Nanobody edits against a bacterial EF-Tu/EF1A C-terminal domain-containing protein

An arginine on a beta strand, just two places from an aspartate, was the most distinctive residue of this site, setting opposite charges side by side amid hydrophobic surface. The target was a bacterial translation elongation factor EFTu/EF1A C-terminal domain-containing protein, and the binder a 126-residue nanobody. All structures and binding outcomes here were computed, with no affinity measurements behind them.

Target sequence: MMKPEAIIHVRFLTTDEGGRKSPISGERYGCPVMVGSDGYDCRFVLSDILFELGKEYDIPIKFLNPNIAFQHLQVGTEISLWEGKTIGIGKVVKLISNEED

Starting nanobody: QVQLVESGGGLVQPGGSLRLSCAASGSFSTDYVYGWYRQAPGKQRELVAHISGYGFPYYADSVKGRFTISRDNAKNTVYLQMNSLKPEDTAVYYCNEEDEWEILLGYYGGSEYDSWGQGTQVTVSS

The predicted pose of the binder on its target:
Amino acid sequence: MMKPEAIIHVRFLTTDEGGRKSPISGERYGCPVMVGSDGYDCRFVLSDILFELGKEYDIPIKFLNPNIAFQHLQVGTEISLWEGKTIGIGKVVKLISNEED
Amino acid sequence: QVQLVESGGGLVQPGGSLRLSCAASGSFSTDYVYGWYRQAPGKQRELVAHISGYGFPYYADSVKGRFTISRDNAKNTVYLQMNSLKPEDTAVYYCNEEDEWEILLGYYGGSEYDSWGQGTQVTVSS
Repeated sequence: MMKPEAIIHVRFLTTDEGGRKSPISGERYGCPVMVGSDGYDCRFVLSDILFELGKEYDIPIKFLNPNIAFQHLQVGTEISLWEGKTIGIGKVVKLISNEED
Repeated sequence: QVQLVESGGGLVQPGGSLRLSCAASGSFSTDYVYGWYRQAPGKQRELVAHISGYGFPYYADSVKGRFTISRDNAKNTVYLQMNSLKPEDTAVYYCNEEDEWEILLGYYGGSEYDSWGQGTQVTVSS
């Protein structure tokens, strides 16, 4: 079981807003967290994922490259989720230090 | 099963440049991270750079600012442009494909079986 490194608060765009055509569902999901043009690939630390378009969620995430992500993200940083286009907007609400060796 | 073939190594003077190529036999997956590793004589294999399925790169501190990783999905090829080469960059360079999920679980360098190819030798000397 992965330990999350951040909690983000995100609203998924509707299809009419230019988001996905269908909800996010499945056992594994990830995408870059974007700050401007800079992307920080992450995975959602959840099972049985179902995120409906137009709704808001608090999502625990883990980064592919956490050292880089933590240099550029802090609580309150505005972010987007990206699948080649913006599919969600939100902010970082918590950073979780992972001090394991 | 994707096969990866490294090329582009050689002998170069300090300050020189080389471009390594990693050609895949099949299509790249956006769920996978492609990386360059290197192993100098008597040292452990180390990550040099990797690039995500969405094209966002990471670099080891020792090469940051000198090396650039890129991918060309149309050619199923990952490149490592190496500039300002130093003797310390001398090593055999290997390309590898890794599931992002396994990296998040701490399994850098993939499964430890013979999926690693022969690599391509880079030698930086006067």

Numbering runs sequentially along each chain, not by an antibody scheme. At the start, the nanobody's CDR3 lay across the target's Arg43, Met2 and Arg28, while CDR2 set aromatic rings against target Pro32, Trp82 and Ile68. All three CDRs met at the target's Leu64.

The first trial paired D31N with V33G in CDR1. What they did, basically, was reduce predicted binding sharply. The binder's Asp31 had grazed target Arg43, and its Val33 had rested on target Leu64, but the variant could not be placed reliably. Either the lost charge or the lost hydrophobic side chain could have been responsible.

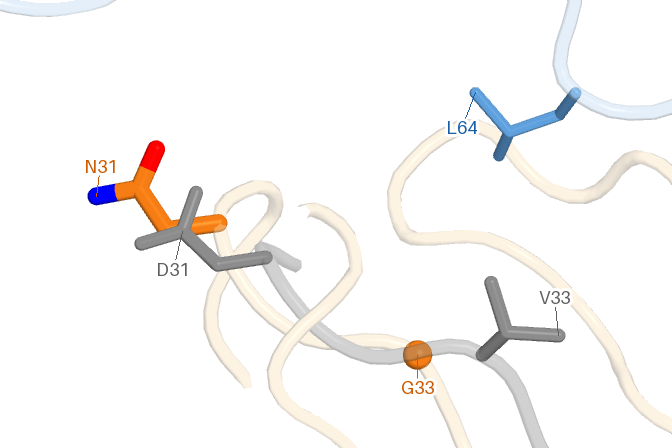
V33G and D31N with target Leu64, showing old side chains in gray, new ones in orange and the target in blue. Dashes in these pictures mark polar contacts in a single prediction; the text follows the consensus of the predictions, so the two can differ.

The E100W change in CDR3 was about neutral for predicted binding and was not kept. Glutamate had formed a salt bridge with target Arg43 while sitting near the negative Asp41. Tryptophan covered the target's Asp41, Cys42, Arg43 and Leu64. Relief of repulsion may have been offset by the lost bridge or the ring's bulk.

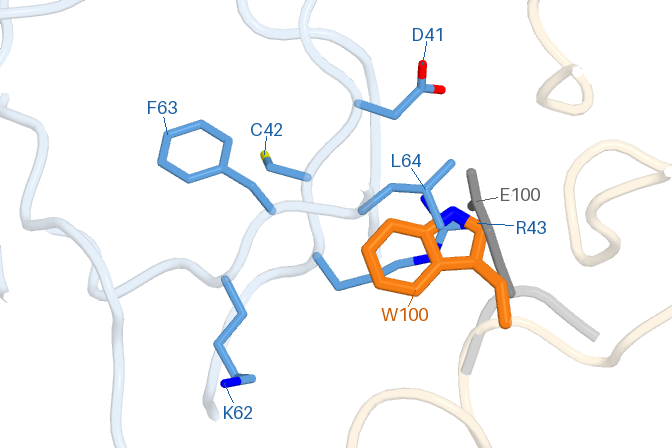
E100W beside target Asp41, Cys42, Arg43 and Leu64.

For F56Y with Y108F, the predicted effect was strongly unfavorable, and no dependable pose emerged. In CDR2, Phe56 had nestled among target Pro32, Met34, Gly39 and Trp82, whereas CDR3's Tyr108 only brushed target Leu64. A hydroxyl might be costly in that largely nonpolar patch, but the edits were not separated.

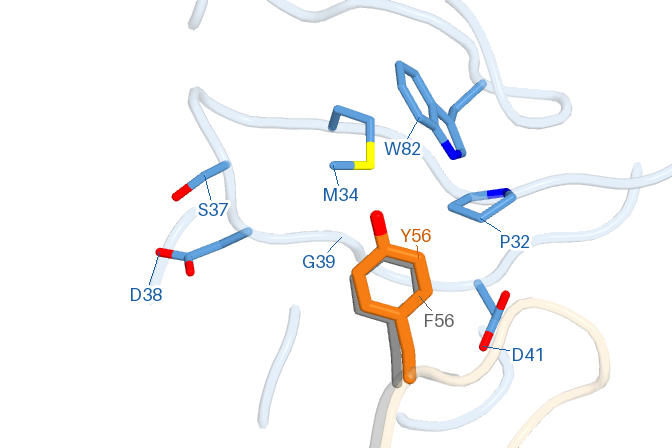
F56Y among target Pro32, Met34, Gly39 and Trp82.

What Y54K did was cut predicted binding severely, leaving the pose uncertain. This CDR2 tyrosine had lain against the target's Pro32, Trp82 and Glu83. Even with a glutamate nearby, a flexible, charged lysine was probably a poor substitute for a flat ring against proline and tryptophan.

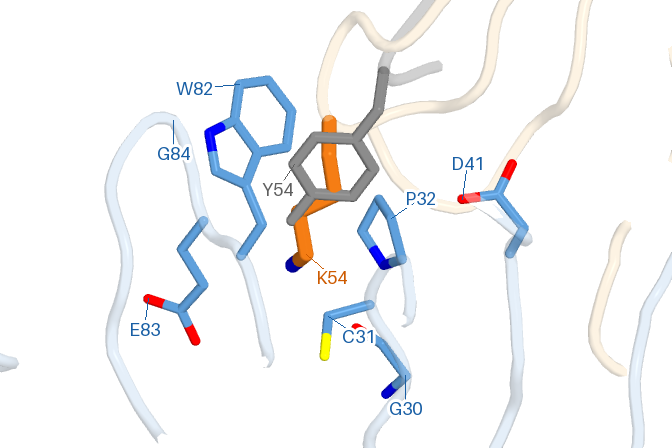
Y54K near target Pro32, Trp82 and Glu83.

The D99T change hurt predicted binding. Asp99 in CDR3 had made a salt bridge with target Arg28, and the neutral threonine found no lasting partner. Losing that charge pair was the simplest explanation.

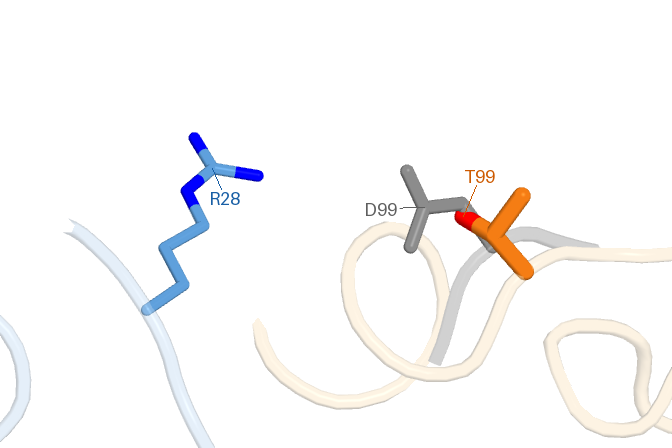
D99T with target Arg28.

For W101L, the computed effect was roughly neutral, so the starting design remained the current lead. Leucine at this CDR3 position still met target Met2 and Arg28 but gave up Arg43, and the binder's Glu100 came away from target Leu64. Apparently a smaller hydrophobic residue could serve here.

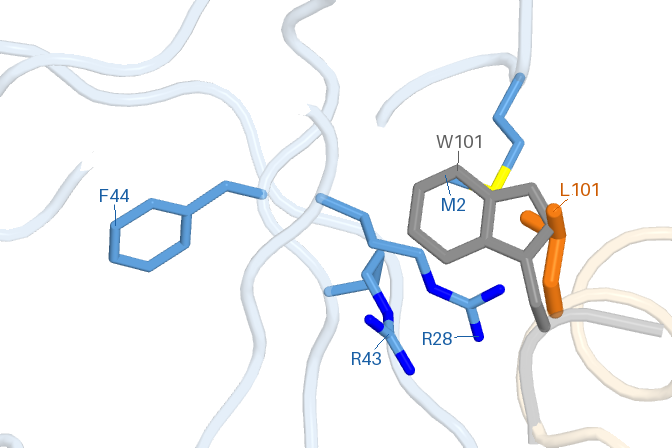
W101L near target Met2, Arg28 and Arg43.

Together, S52F and Y58V in CDR2 greatly reduced predicted binding, with no convincing complex. Serine had hydrogen-bonded to target Asp41, and tyrosine had covered target Asn65 and Ile68. Phenylalanine cannot make that bond and may have crowded the interface, while valine has little reach. Their shares of the loss were unresolved.

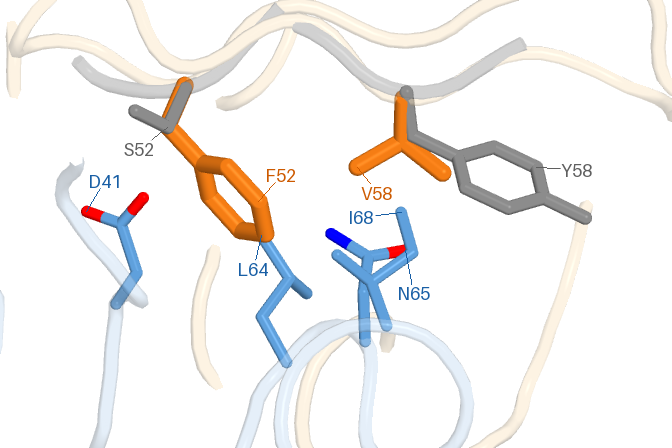
S52F and Y58V, overlaid on the earlier pose, with target Asp41, Leu64, Asn65 and Ile68.

The E100M change helped predicted binding and became the current lead. Methionine surrendered the salt bridge to target Arg43 but lay against Asp41 and Leu64, with no negative charge to repel the aspartate. Since tryptophan had also removed that charge without benefit, the fit of a slimmer, flexible chain probably mattered too.

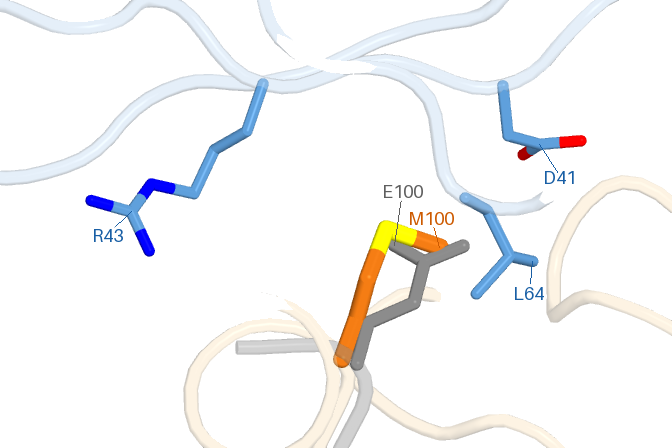
E100M beside target Asp41, Arg43 and Leu64.

For F56Y with L105T, the modelled effect was very unfavorable, and the pose became unreliable. The binder's Phe56 had occupied the patch around target Pro32 and Trp82, and its Leu105, in CDR3, had touched target Met2. Both pairs containing F56Y had now fared badly, which cast suspicion on the hydroxyl without isolating it.

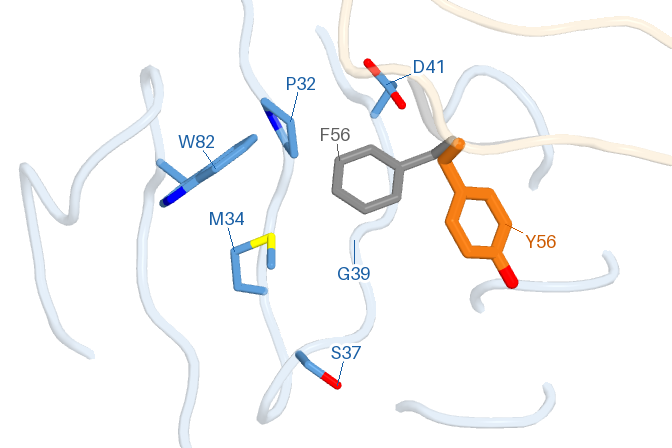
F56Y, overlaid on the earlier pose, with target Pro32, Met34, Gly39 and Trp82.

What F56L did was lower predicted binding. Leucine kept the target's Pro32 and Gly39 and reached Asp41, but lost Met34 and Trp82. A new salt bridge between binder Asp31 and target Arg43 did not compensate. The patch seemed to need the ring's breadth as well as its hydrophobicity.

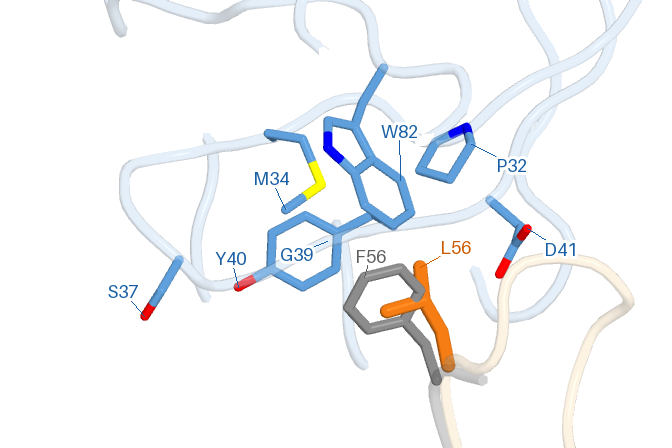
F56L among target Pro32, Met34, Gly39, Asp41 and Trp82.

The combined Y58R and L105P change hurt predicted binding. Arginine retained target Ile68 and traded contact with Asn65 for a hydrogen bond to the Gly39 backbone, while proline met target Lys62 instead of Met2. The binder's Met100 gained a backbone hydrogen bond to target Arg43, but both it and binder His50 left target Leu64. That wider rearrangement may have outweighed the gains.

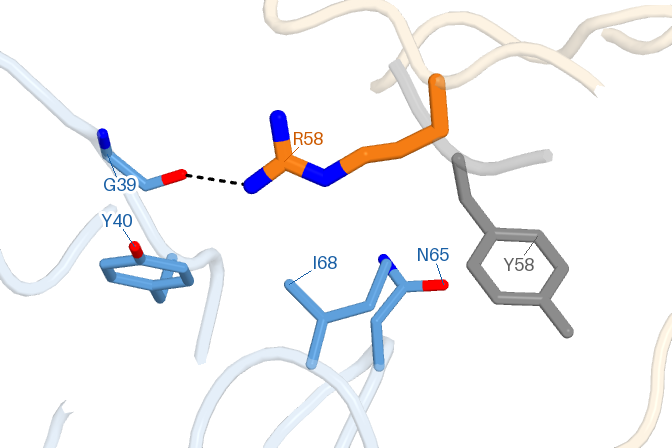
Y58R near target Gly39, Tyr40, Asn65 and Ile68.

For E98S, the predicted effect was essentially neutral, and the current lead stood. Neither side chain at this CDR3 position engaged the target consistently. The bridge from binder Asp31 to target Arg43 appeared again, without evident benefit.

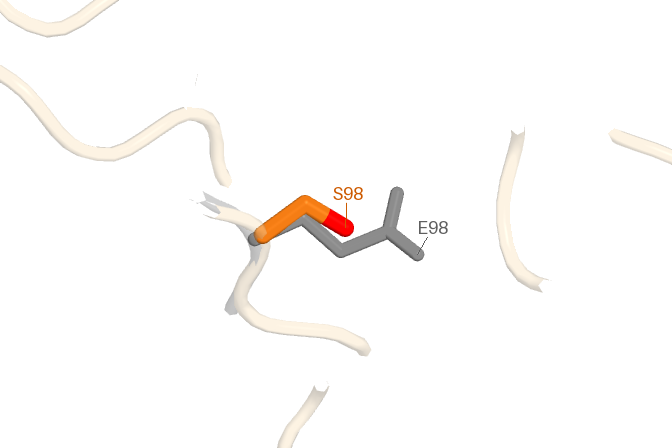
E98S, with no target residue close enough to draw.

What L105R did, basically, was boost predicted binding, and it joined E100M in the current lead. Arginine only skimmed target Met2, where leucine had sat snugly, so the local contact did not explain the gain. Elsewhere, target Arg43 acquired a backbone hydrogen bond from binder Thr30 and the salt bridge from binder Asp31, and the binder's Tyr54 reached target Cys31. The benefit may have been indirect, through better seating of the other loops.

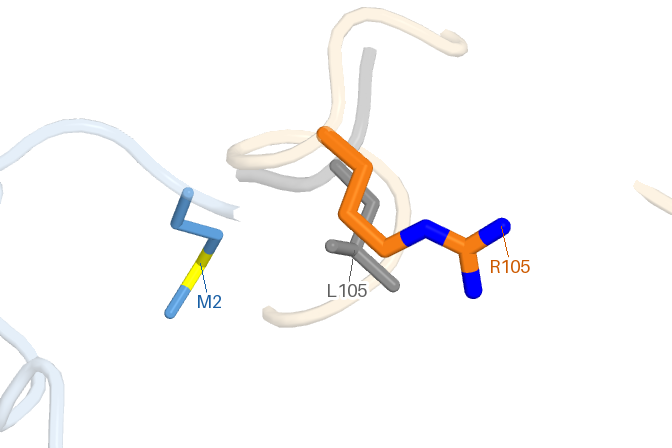
L105R beside target Met2.

The I103V change weakened predicted binding. Isoleucine at this CDR3 position had pressed against target Leu64, which valine, one carbon shorter, only just reached. That extra carbon was probably needed to close the gap between the two hydrophobic side chains.

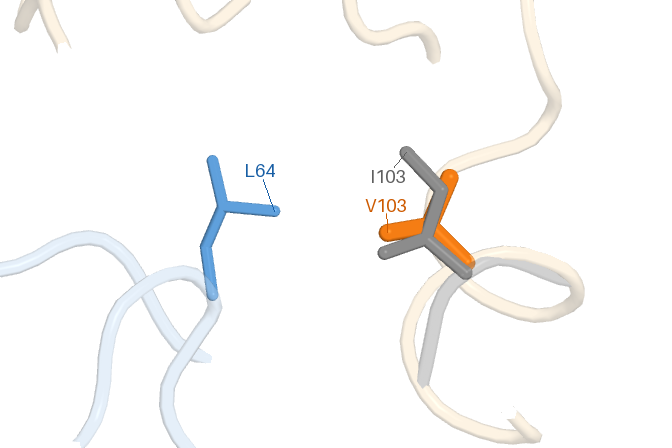
I103V beside target Leu64.

For Y58Q, the predicted effect was a large loss of binding. Glutamine touched target Asn65 and Ile68 just as tyrosine had, so its partners alone did not account for the drop. It may have covered them less well than a ring, and the binder's Arg105 now sat near the similarly charged target Arg28.

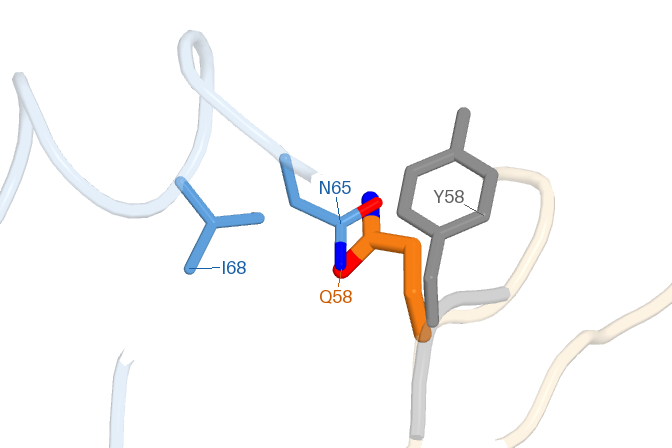
Y58Q with target Asn65 and Ile68.

What S52A and D99F did together was reduce computed binding steeply. Alanine stayed against target Asp41 but lacked serine's hydrogen bond. Phenylalanine leaned on target Arg28, which the binder's Asp99 by now scarcely reached. The binder's Met100 also lost target Asp41 and Cys42, and its Trp101 lost target Tyr29. The missing bond, a disturbed CDR3 or both could have contributed.

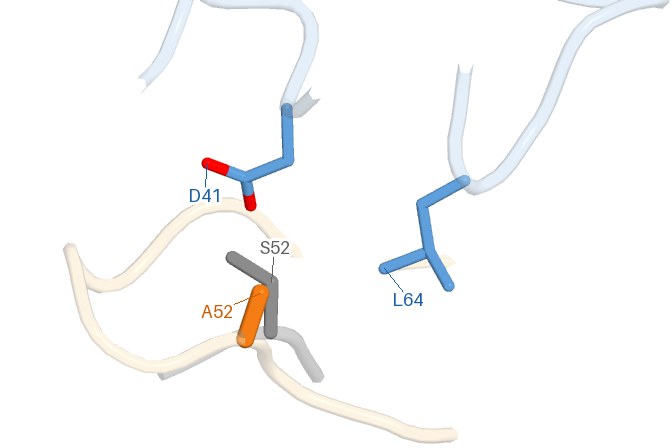
S52A near target Asp41 and Leu64.

The combined E98S and Y108L change helped predicted binding, and both edits passed into the current lead. Binder position 98 remained out of steady contact, and leucine dropped tyrosine's glancing contacts with target Leu64 and Asn65. The interface offered no clear explanation. E98S had been neutral in an earlier background, hinting at Y108L or the combination, but Y108L was never tried alone.

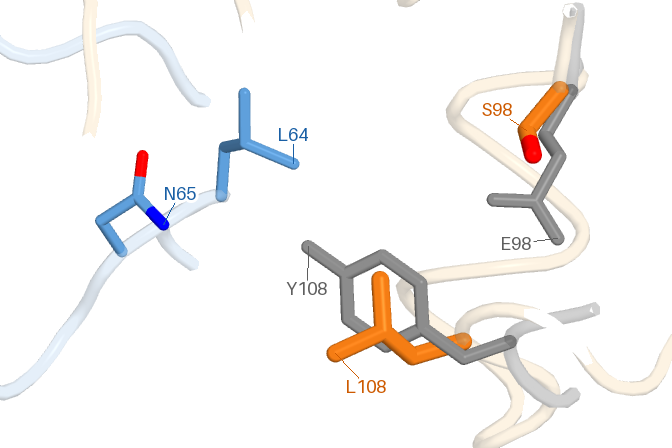
Y108L and E98S with target Leu64 and Asn65.

For Y54M, the modelled effect on binding was unfavorable. Methionine held on to target Pro32 and Trp82 and touched Glu83 in place of Cys31. Unlike lysine, it left a recognizable interface, but neither flexible chain matched tyrosine, suggesting that this surface preferred a flat aromatic face.

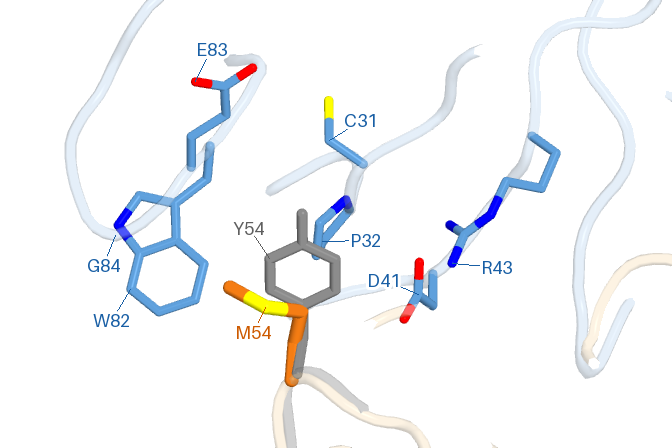
Y54M near target Cys31, Pro32, Trp82 and Glu83.

What D31G did was lower predicted binding drastically. Glycine removed the salt bridge to target Arg43, and the backbone hydrogen bond between binder Thr30 and that arginine went with it. The aspartate probably helped hold this stretch of CDR1 against the target, and glycine's flexibility may have loosened the loop further.

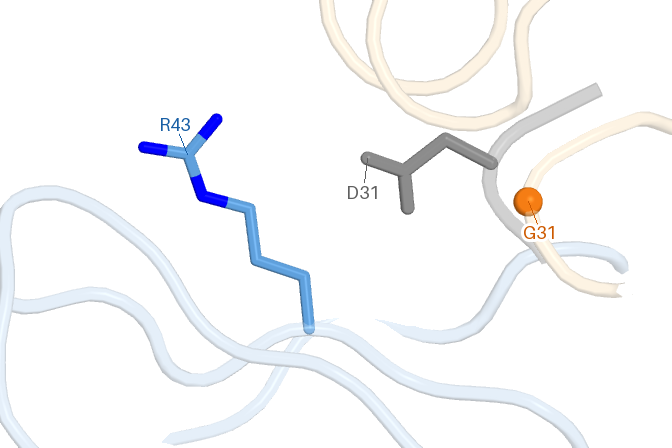
D31G with target Arg43.

The best design overall carried E98S, E100M, L105R and Y108L. It was predicted to bind far better than the starting nanobody, and its interface was modelled with confidence.

Final nanobody: QVQLVESGGGLVQPGGSLRLSCAASGSFSTDYVYGWYRQAPGKQRELVAHISGYGFPYYADSVKGRFTISRDNAKNTVYLQMNSLKPEDTAVYYCNESDMWEILRGYLGGSEYDSWGQGTQVTVSS

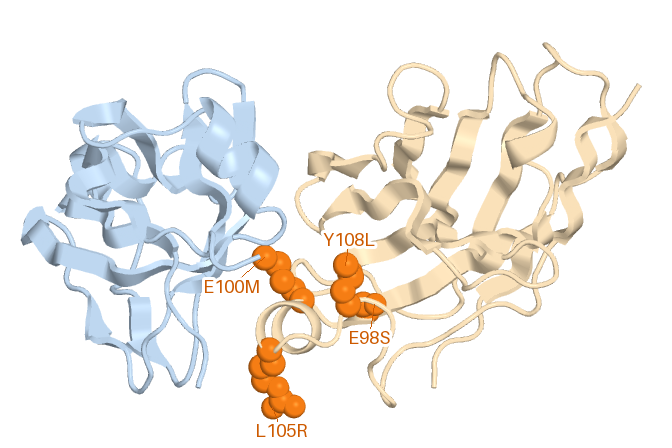
The whole final complex, with the target in pale blue, the binder in pale orange and the side chains that differ from the start as orange spheres.

Taken together, the predictions favored a binder that answered each of the target's neighboring charges separately. Target Arg43 was best served by an aspartate at binder position 31, supported by the backbone hydrogen bond involving binder Thr30. Beside target Asp41, they favored an uncharged, flexible methionine at binder position 100 over glutamate or tryptophan. A small hydrogen-bonding serine at binder position 52 also appeared to suit that aspartate, although it was only ever changed alongside another edit.

On the nonpolar surface, the predictions favored the three CDR2 rings: Tyr54 and Phe56 against target Pro32 and Trp82, and Tyr58 over target Asn65 and Ile68. In CDR3 they favored isoleucine's full reach at position 103 toward target Leu64 and an aspartate at 99 near target Arg28, while either tryptophan or leucine served at 101. Arginine at binder position 105, and serine at 98 with leucine at 108, improved predicted binding for less evident reasons. The changes to avoid were replacing the CDR2 rings with smaller or flexible chains, shortening binder Ile103, removing the acid that faced target Arg43, restoring a negative charge beside target Asp41 and, more tentatively, adding a hydroxyl to binder Phe56.